The target is spore-associated protein A from *Streptosporangium*, and the binder is a nanobody. Every structure and every binding outcome described here comes from a prediction model; none has been measured.

Target sequence: MKLRRMAAAGLITTATLAGGMVTAGPASAASYNGSCGSGYSVSHSVSSTTGTVFVTYNSSNGYNCAVAIANRRYSTAVQMSVWIRLSSNHQKYKSEDGKFHSYAGPVFLYGKNSCIDYRGMIAGAGAGANKVACG

Starting binder sequence: QVQLVESGGGLVQAEGSLRLSCLVSGDISSGYTLGWYRQAPGKQREFVARITSAGSTDYADSVRGRFTISKDNSKKTLYLQMGSLQPEDTAVYYCRLRSLNDYWGQGTQVTVSS

Predicted starting complex, target first:
Amino acid sequence: MKLRRMAAAGLITTATLAGGMVTAGPASAASYNGSCGSGYSVSHSVSSTTGTVFVTYNSSNGYNCAVAIANRRYSTAVQMSVWIRLSSNHQKYKSEDGKFHSYAGPVFLYGKNSCIDYRGMIAGAGAGANKVACG
Amino acid sequence: QVQLVESGGGLVQAEGSLRLSCLVSGDISSGYTLGWYRQAPGKQREFVARITSAGSTDYADSVRGRFTISKDNSKKTLYLQMGSLQPEDTAVYYCRLRSLNDYWGQGTQVTVSS
């Protein structure tokens, strides 16, 4: 009953393409890489399609530390940045921007009893938050 | 207060090896990234390799597989082991410490002859 093209790869290929196509999911979200050092604990993170920005805090010295980490290592360096600033005074900020393979930062900002804003950008996509880490 | 002093540069034949050292003196916080950058004549300074205080590493594509960054915490020394050197690796190599502040060394010359 089925024509050669309908019985051959046509039907199975159409069904396979429609129902059996496997697309690779996005890379796993990046894990914190420890670059802020001992005494710093992750307090905030936010992810984009390309990476995660981590904020850590050290209660012994009052510093916040931010690092933007890509979901994967890029074989060719791509533009990455991370910045952190006081929410109450945007002139008090620290940043790193450049072409990297895996991460930007760490950057450190004193912020005991202060809220901070932070953002990371990796390969044209970014994420951040305002008025966080207020202790 | 923090000082970085590079050493180990010199003249080497293509396909040769060289090990750079960077002695870190002064008080640094527990969080940092140590790295190597280089600047060839007429070019902008470029990233080579870096290592975090926790030991995570990152490399420029042009050196991955040929160069190895490492550190010795007891000696407060950063290393760059450079293998399979090519004339394109000729540059002044700078040590960088990014911590609560951002510090640079004065550089060491590496020259790779063909």

The first candidate carries Ser30→Lys in CDR1 and Arg96→Gly in CDR3, counting residues sequentially along the chain. The effect of this pair on binding is predicted to be negative, so the starting design stays as the reference, the best design so far. In it, Ser30 rests against the target's Ser38 and its side chain hydrogen-bonds to that residue's backbone, while Arg96 makes only light contact with the target's Glu96. The candidate has no reliable predicted pose, so its new contacts can't be read. A likely factor is that lysine puts a long, charged chain where a small hydroxyl had been enough.

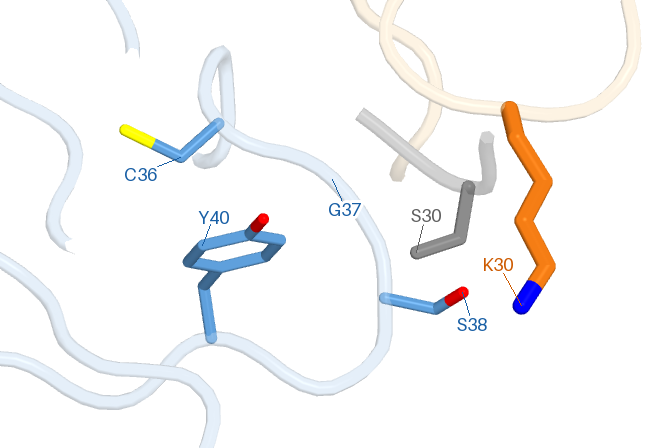
Ser30→Lys in close-up, with the old side chain in gray, the new one in orange and the target's Cys36, Gly37, Ser38 and Tyr40 in blue. Only one of the repeated predictions is pictured each time, with dashes for its possible hydrogen bonds; a bond that most other predictions lack is treated as absent in the text.

Next come Ser56→Val in CDR2 and Ser99→Arg in CDR3. Once they are introduced, the binder becomes a weaker binder, by prediction, and the reference is unchanged. Both serines sit at the edge of things: Ser56 lightly meets the target's Asn33 and Tyr103, and Ser99 grazes its Phe108. Again the model gives no dependable placement for the new side chains. Valine gives up serine's polar group beside a polar asparagine, which may contribute, but the pair doesn't show which mutation matters more.

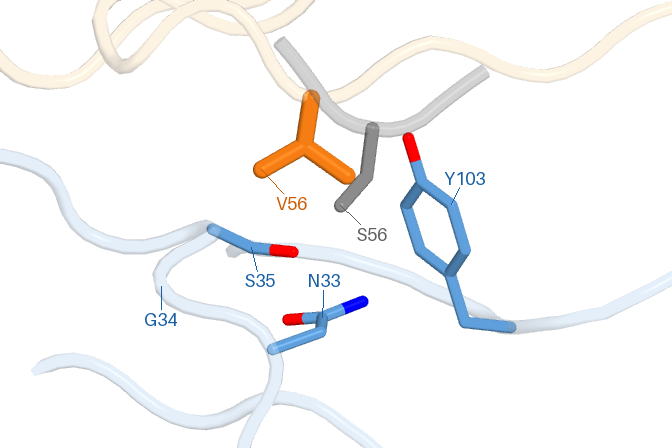
Ser56→Val in close-up, near the target's Asn33, Gly34, Ser35 and Tyr103.

The following candidate combines two neighbors in CDR1, Gly31→Ser and Tyr32→Arg. Binding after this change is predicted to be weaker, and the reference holds. Gly31 forms a backbone-to-backbone hydrogen bond with the target's Cys36, and Tyr32 lightly touches Ser35 and Pro106. How the replacements sit is uncertain. One plausible reason for the loss is that arginine swaps an aromatic ring for a flexible charged chain next to a proline.

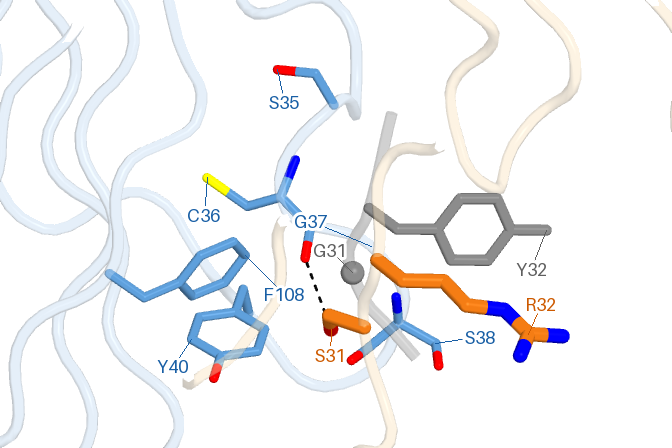
Gly31→Ser and Tyr32→Arg in close-up, with the target's Ser35, Cys36, Gly37, Ser38, Tyr40 and Phe108.

Gly31→Ser appears again, now with Arg50→Ser in CDR2. This variant should bind the target far less tightly than the reference, which therefore stays. Arg50 is a busy residue: it forms a salt bridge with the target's Glu96, lies against Phe100 and Tyr103, and hydrogen-bonds through its side chain to the backbone of Tyr103. The candidate's own pose can't be trusted, but serine is short and uncharged, so it cannot replace that salt bridge. This probably accounts for part of the large drop.

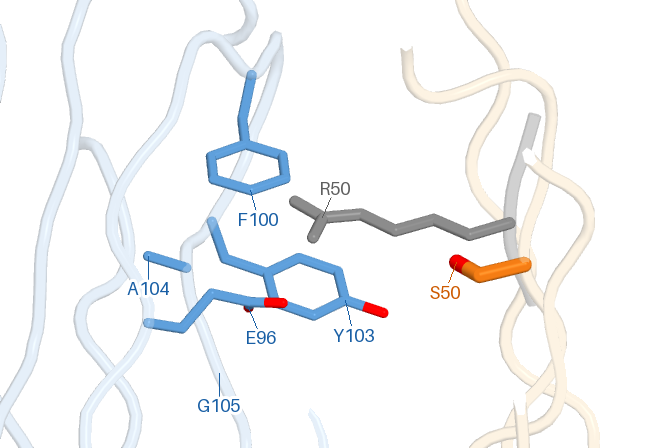
Arg50→Ser in close-up, with the target's Glu96, Phe100, Tyr103, Ala104 and Gly105.

Ala54→Ser in CDR2 and Arg98→Glu in CDR3 make up the next candidate. Their consequence for complex formation is a large predicted loss, and neither is carried forward. Ala54 makes a small contact with the target's Gly34. Arg98 does much more, pairing its charge with Glu96 and hydrogen-bonding to the backbone of Ser95. No settled pose emerges for the variant. Glutamate would set a negative charge near the target's own negative Glu96, and that repulsion is a reasonable suspect.

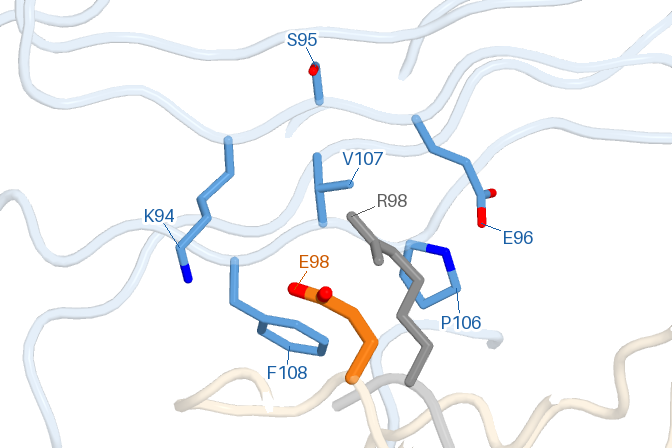
Arg98→Glu in close-up, with the target's Lys94, Ser95, Glu96, Pro106, Val107 and Phe108.

Arg98 changes again, this time to phenylalanine, alongside Asp58→Met in CDR2. Binding of the target after these mutations is predicted to deteriorate badly, and the reference remains. Asp58 lies on the target's His101, and its side chain hydrogen-bonds to the backbone of His101 and Ser102. Where the new residues would settle is unclear. Both replacements are uncharged and mostly hydrophobic, so the likely cost is the loss of polar and charged partners at two places at once.

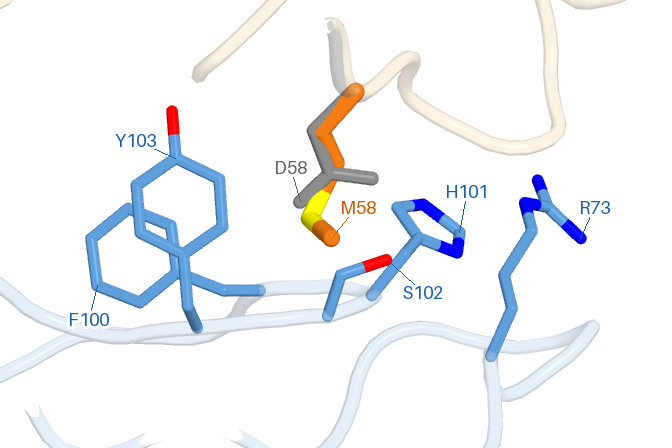
Asp58→Met in close-up, the variant laid onto the earlier design's pose, with the target's Arg73, Phe100, His101, Ser102 and Tyr103.

Ala54→Ser returns, paired with Tyr59→Met, also in CDR2. The effect on binding is predicted to be positive, and the candidate becomes the new reference. Ser54 lightly touches the target's Asn33, Gly34 and Ser35. Residue 59 hydrogen-bonds to His101 through its own backbone, and that bond survives the change of side chain. Elsewhere, the binder's Arg64 gains a hydrogen bond to His101, while Gly31 loses its bond to Cys36. These gains and losses are close to even, so the contacts don't fully explain the improvement, nor do they say which mutation earned it.

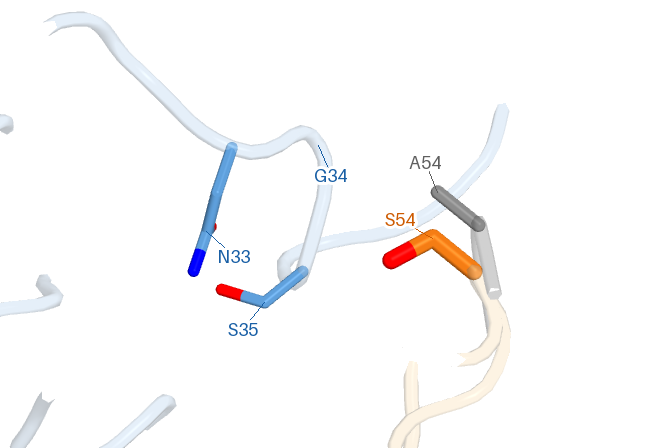
Ala54→Ser in close-up, with the target's Asn33, Gly34 and Ser35.

On top of that design come two CDR1 mutations, Ser30→Thr and Thr33→Gln. Once they are introduced, the binder becomes a much tighter binder, by prediction, and both are kept. Thr30 preserves the side-chain hydrogen bond to the backbone of the target's Ser38. Thr33 had only brushed Gly105 and Pro106; Gln33 hydrogen-bonds to Glu96 and to the backbone of Gly105. Glutamine's longer, polar side chain probably helps here, although the two mutations were never separated.

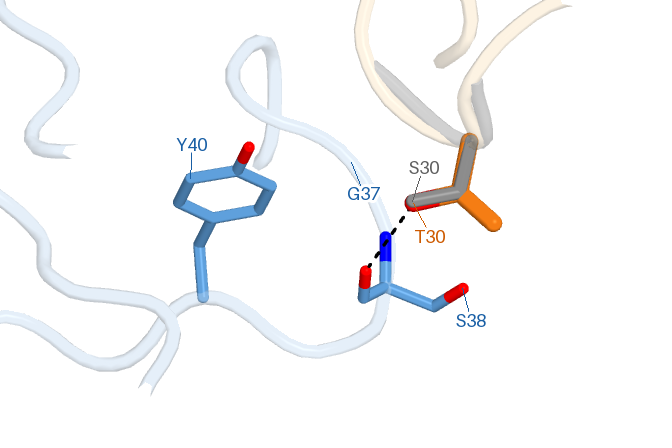
Ser30→Thr in close-up, with the target's Gly37, Ser38 and Tyr40.

Attention moves to CDR3 with Ser99→Trp and Leu100→Thr. Binding after this pair is predicted to be far weaker, so the reference stands. Leu100 lies against the target's Tyr63 and Phe108, and its backbone hydrogen-bonds to Lys94; Ser99 only skims Phe108. The model is unsure of the altered loop. Threonine is smaller and more polar than leucine, so it likely offers less to the two aromatic rings, though the bulky tryptophan next door could also be to blame.

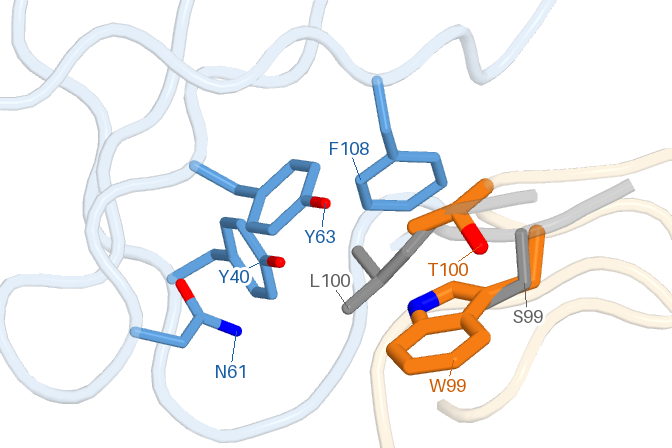
Leu100→Thr and Ser99→Trp in close-up, with the target's Tyr40, Asn61, Tyr63 and Phe108.

Back in CDR2, a candidate carries Ile51→Met and Ser56→Asn. It should bind the target more tightly than the reference, and it takes over that role. In the previous reference, Ser56 lies against the target's Tyr103 and hydrogen-bonds to it through its backbone. Asn56 keeps both contacts, and its side chain adds hydrogen bonds to Ser35 and to the backbone of Asn33. A longer polar side chain fits that gain. Residue 51 has no steady contact with the target before or after, so its share is unknown.

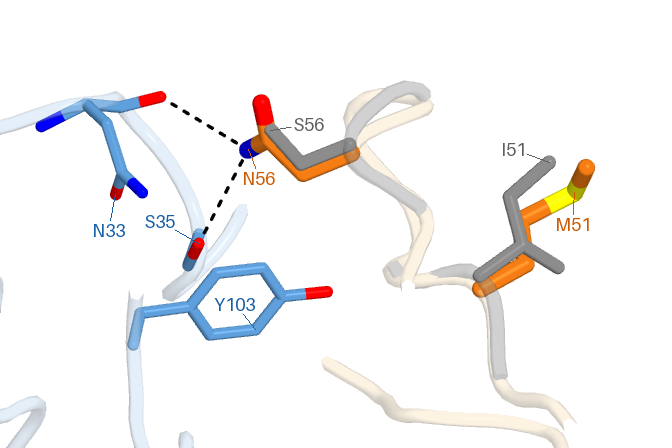
Ser56→Asn and Ile51→Met in close-up, with the target's Asn33, Ser35 and Tyr103.

Thr52→Leu in CDR2 is then joined with Arg98→Asn in CDR3. The consequence for complex formation is a large predicted loss, and the reference is retained. Leu52 still lies against the target's Ser35 and Tyr103, as Thr52 did. Asn98, however, reaches the backbone of Pro106 instead of Ser95 and Glu96. Ser54 and Asn56 also lose their side-chain hydrogen bonds to the 33–35 loop. Asparagine has no charge to offer Glu96, which probably explains some of the damage.

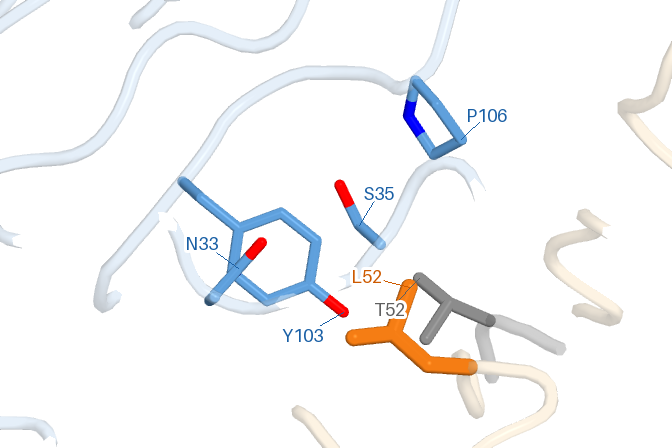
Thr52→Leu in close-up, with the target's Asn33, Ser35, Tyr103 and Pro106.

The same Thr52→Leu comes next with Arg98→Tyr. Binding of the target after these mutations is predicted to deteriorate strongly, leaving the reference in place. This time there is no trustworthy pose to compare. Tyrosine brings an aromatic ring and a hydroxyl but no positive charge, so the salt bridge to the target's Glu96 is again the most obvious thing missing. The share due to residue 52 remains open.

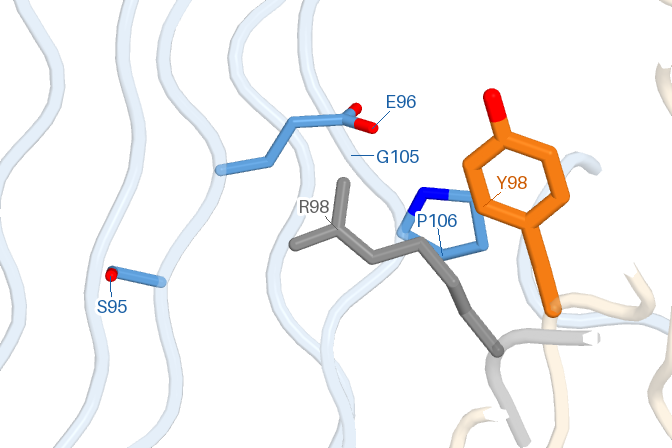
Arg98→Tyr in close-up, with the target's Ser95, Glu96, Gly105 and Pro106.

In CDR1, Thr30→Ile is combined with Gln33→Asn. The effect on binding is predicted to be strongly negative, and neither mutation is kept. Ile30 gains contact with the target's Tyr63 and Phe108 and a backbone hydrogen bond to Tyr40, but the side-chain bond to Ser38 is gone. Asn33 keeps its bond to the backbone of Gly105 and lies on Pro106, yet loses Glu96. Hydrogen bonds from Asn56, Asp58 and Asp61 disappear too. Asparagine is shorter than glutamine, which may be why it misses Glu96.

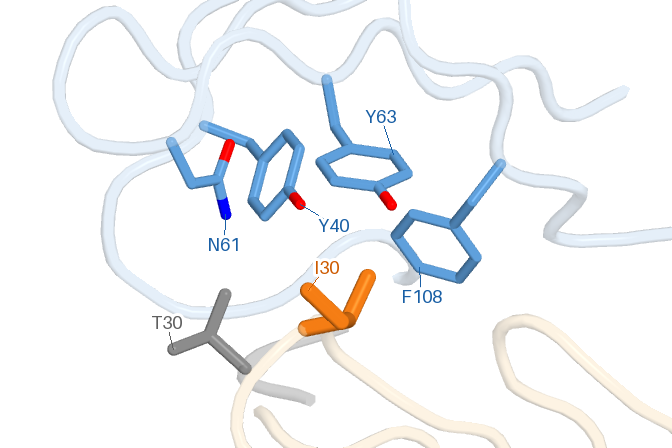
Thr30→Ile in close-up, the old binder laid onto the new pose, with the target's Tyr40, Asn61, Tyr63 and Phe108.

Another CDR2 candidate holds Thr52→Val and Ser53→Asn. Once they are introduced, the binder becomes a much weaker binder, by prediction, and the reference persists. Val52 keeps the contacts of Thr52 with the target's Ser35 and Tyr103, while residue 53 goes from lightly touching Ser35, Cys36 and Gly37 to touching Gly37 alone. Arg50 gains a bond to the backbone of Gly105, but Thr30, Gln33 and Ser54 lose hydrogen bonds to Ser38, Glu96 and Gly34. The local changes are small, and they don't explain why the losses spread so far.

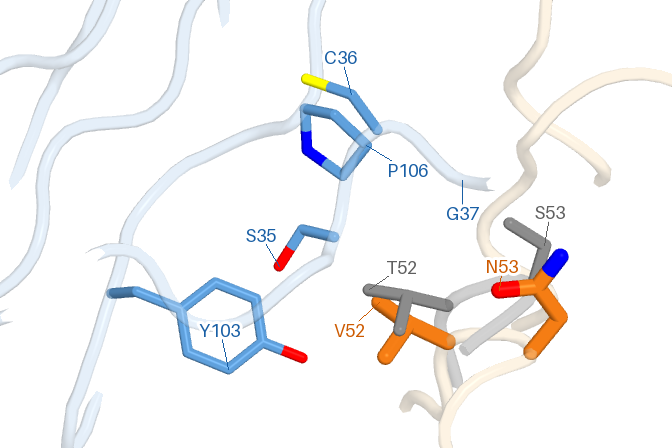
Thr52→Val and Ser53→Asn in close-up, with the target's Ser35, Cys36, Gly37, Tyr103 and Pro106.

Both key arginines change together in the next candidate, Arg50→Asn and Arg98→Asn. Binding after this double change is predicted to be far weaker, and the reference is untouched. Each arginine forms a salt bridge with the target's Glu96, and neutral asparagine can form neither. The pose is too uncertain to show what replaces them, but losing both positive charges is a likely cause.

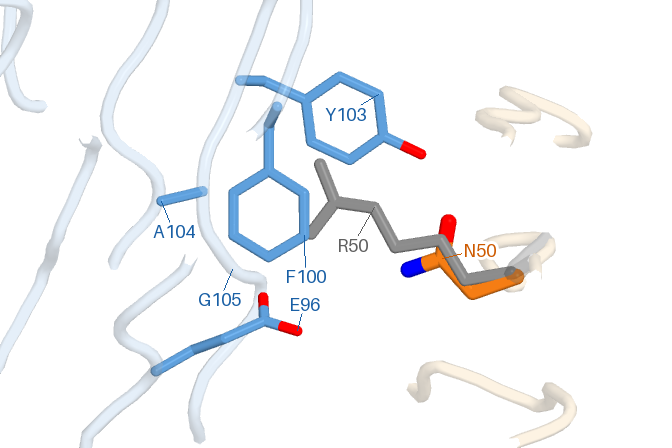
Arg50→Asn in close-up, the variant laid onto the earlier design's pose, with the target's Glu96, Phe100, Tyr103, Ala104 and Gly105.

Gly31→Gln in CDR1 and Thr57→Val in CDR2 form another pair. This variant should bind the target far less tightly than the reference, so it is set aside. Gly31 lightly touches the target's Cys36, Gly37, Tyr40 and Phe108, and Thr57 lightly touches Arg73 and Tyr103. No firm pose shows the replacements. Glutamine adds a long side chain where glycine has none, and crowding is a fair guess.

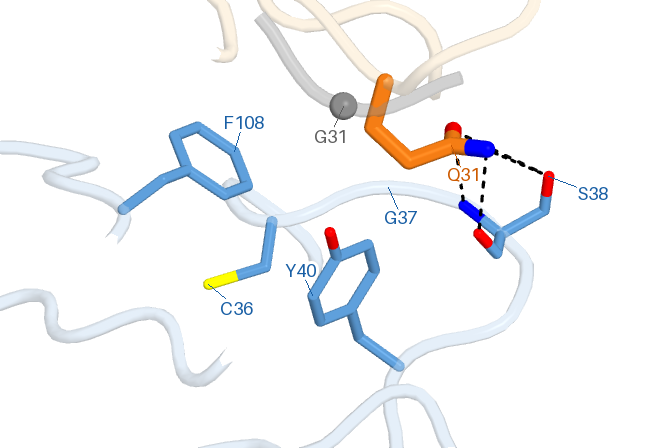
Gly31→Gln in close-up, with the target's Cys36, Gly37, Ser38, Tyr40 and Phe108.

That leaves the reference from the Ile51→Met and Ser56→Asn step as the overall best, predicted to bind far more tightly than the starting design. It carries Thr30, Gln33, Met51, Ser54, Asn56 and Met59.

Final binder sequence: QVQLVESGGGLVQAEGSLRLSCLVSGDISTGYQLGWYRQAPGKQREFVARMTSSGNTDMADSVRGRFTISKDNSKKTLYLQMGSLQPEDTAVYYCRLRSLNDYWGQGTQVTVSS

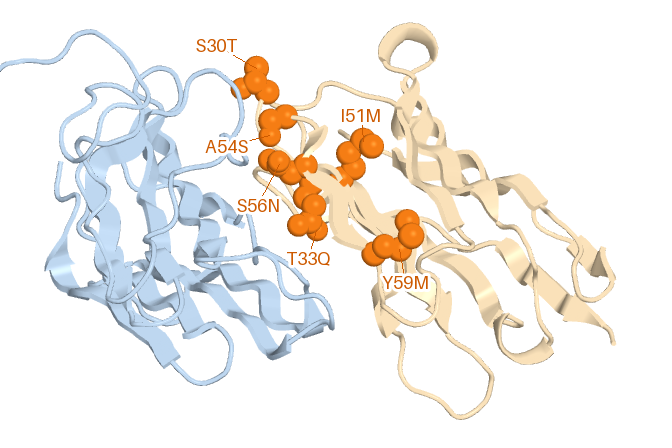
The whole final complex, with the target in pale blue, the binder in pale orange and the side chains that differ from the start as orange spheres.

What the predictions favor, above all, is positive charge facing the target's Glu96. Arg50 and Arg98 supply it, and every candidate that replaces either one falls far behind, whether the substitute is acidic, polar or aromatic. Those mutations always came in pairs, so the exact cost of each is unknown.

Around that center, the target favors polar side chains of the right length. Position 33 does best with glutamine, position 56 with asparagine, and position 30 with a small hydroxyl residue; lysine and isoleucine at 30 both appear in losing pairs. Asp58 is worth keeping for its bonds around His101. Position 59 works through its backbone and tolerates methionine, and serine is acceptable at 54.

Leu100 offers the hydrophobic contact that Tyr63 and Phe108 seem to want. Gly31 is best left alone, since both serine and glutamine there belong to weaker candidates, and so is Thr52, where leucine and valine keep the local contacts yet come with large losses. The things to avoid are negative or neutral replacements for the two arginines, bulk or charge at Ser99, and trading hydrogen-bonding side chains for greasy ones around the 33–38 loop. Partner mutations blur most of these lessons, so they are best treated as leads to test one at a time.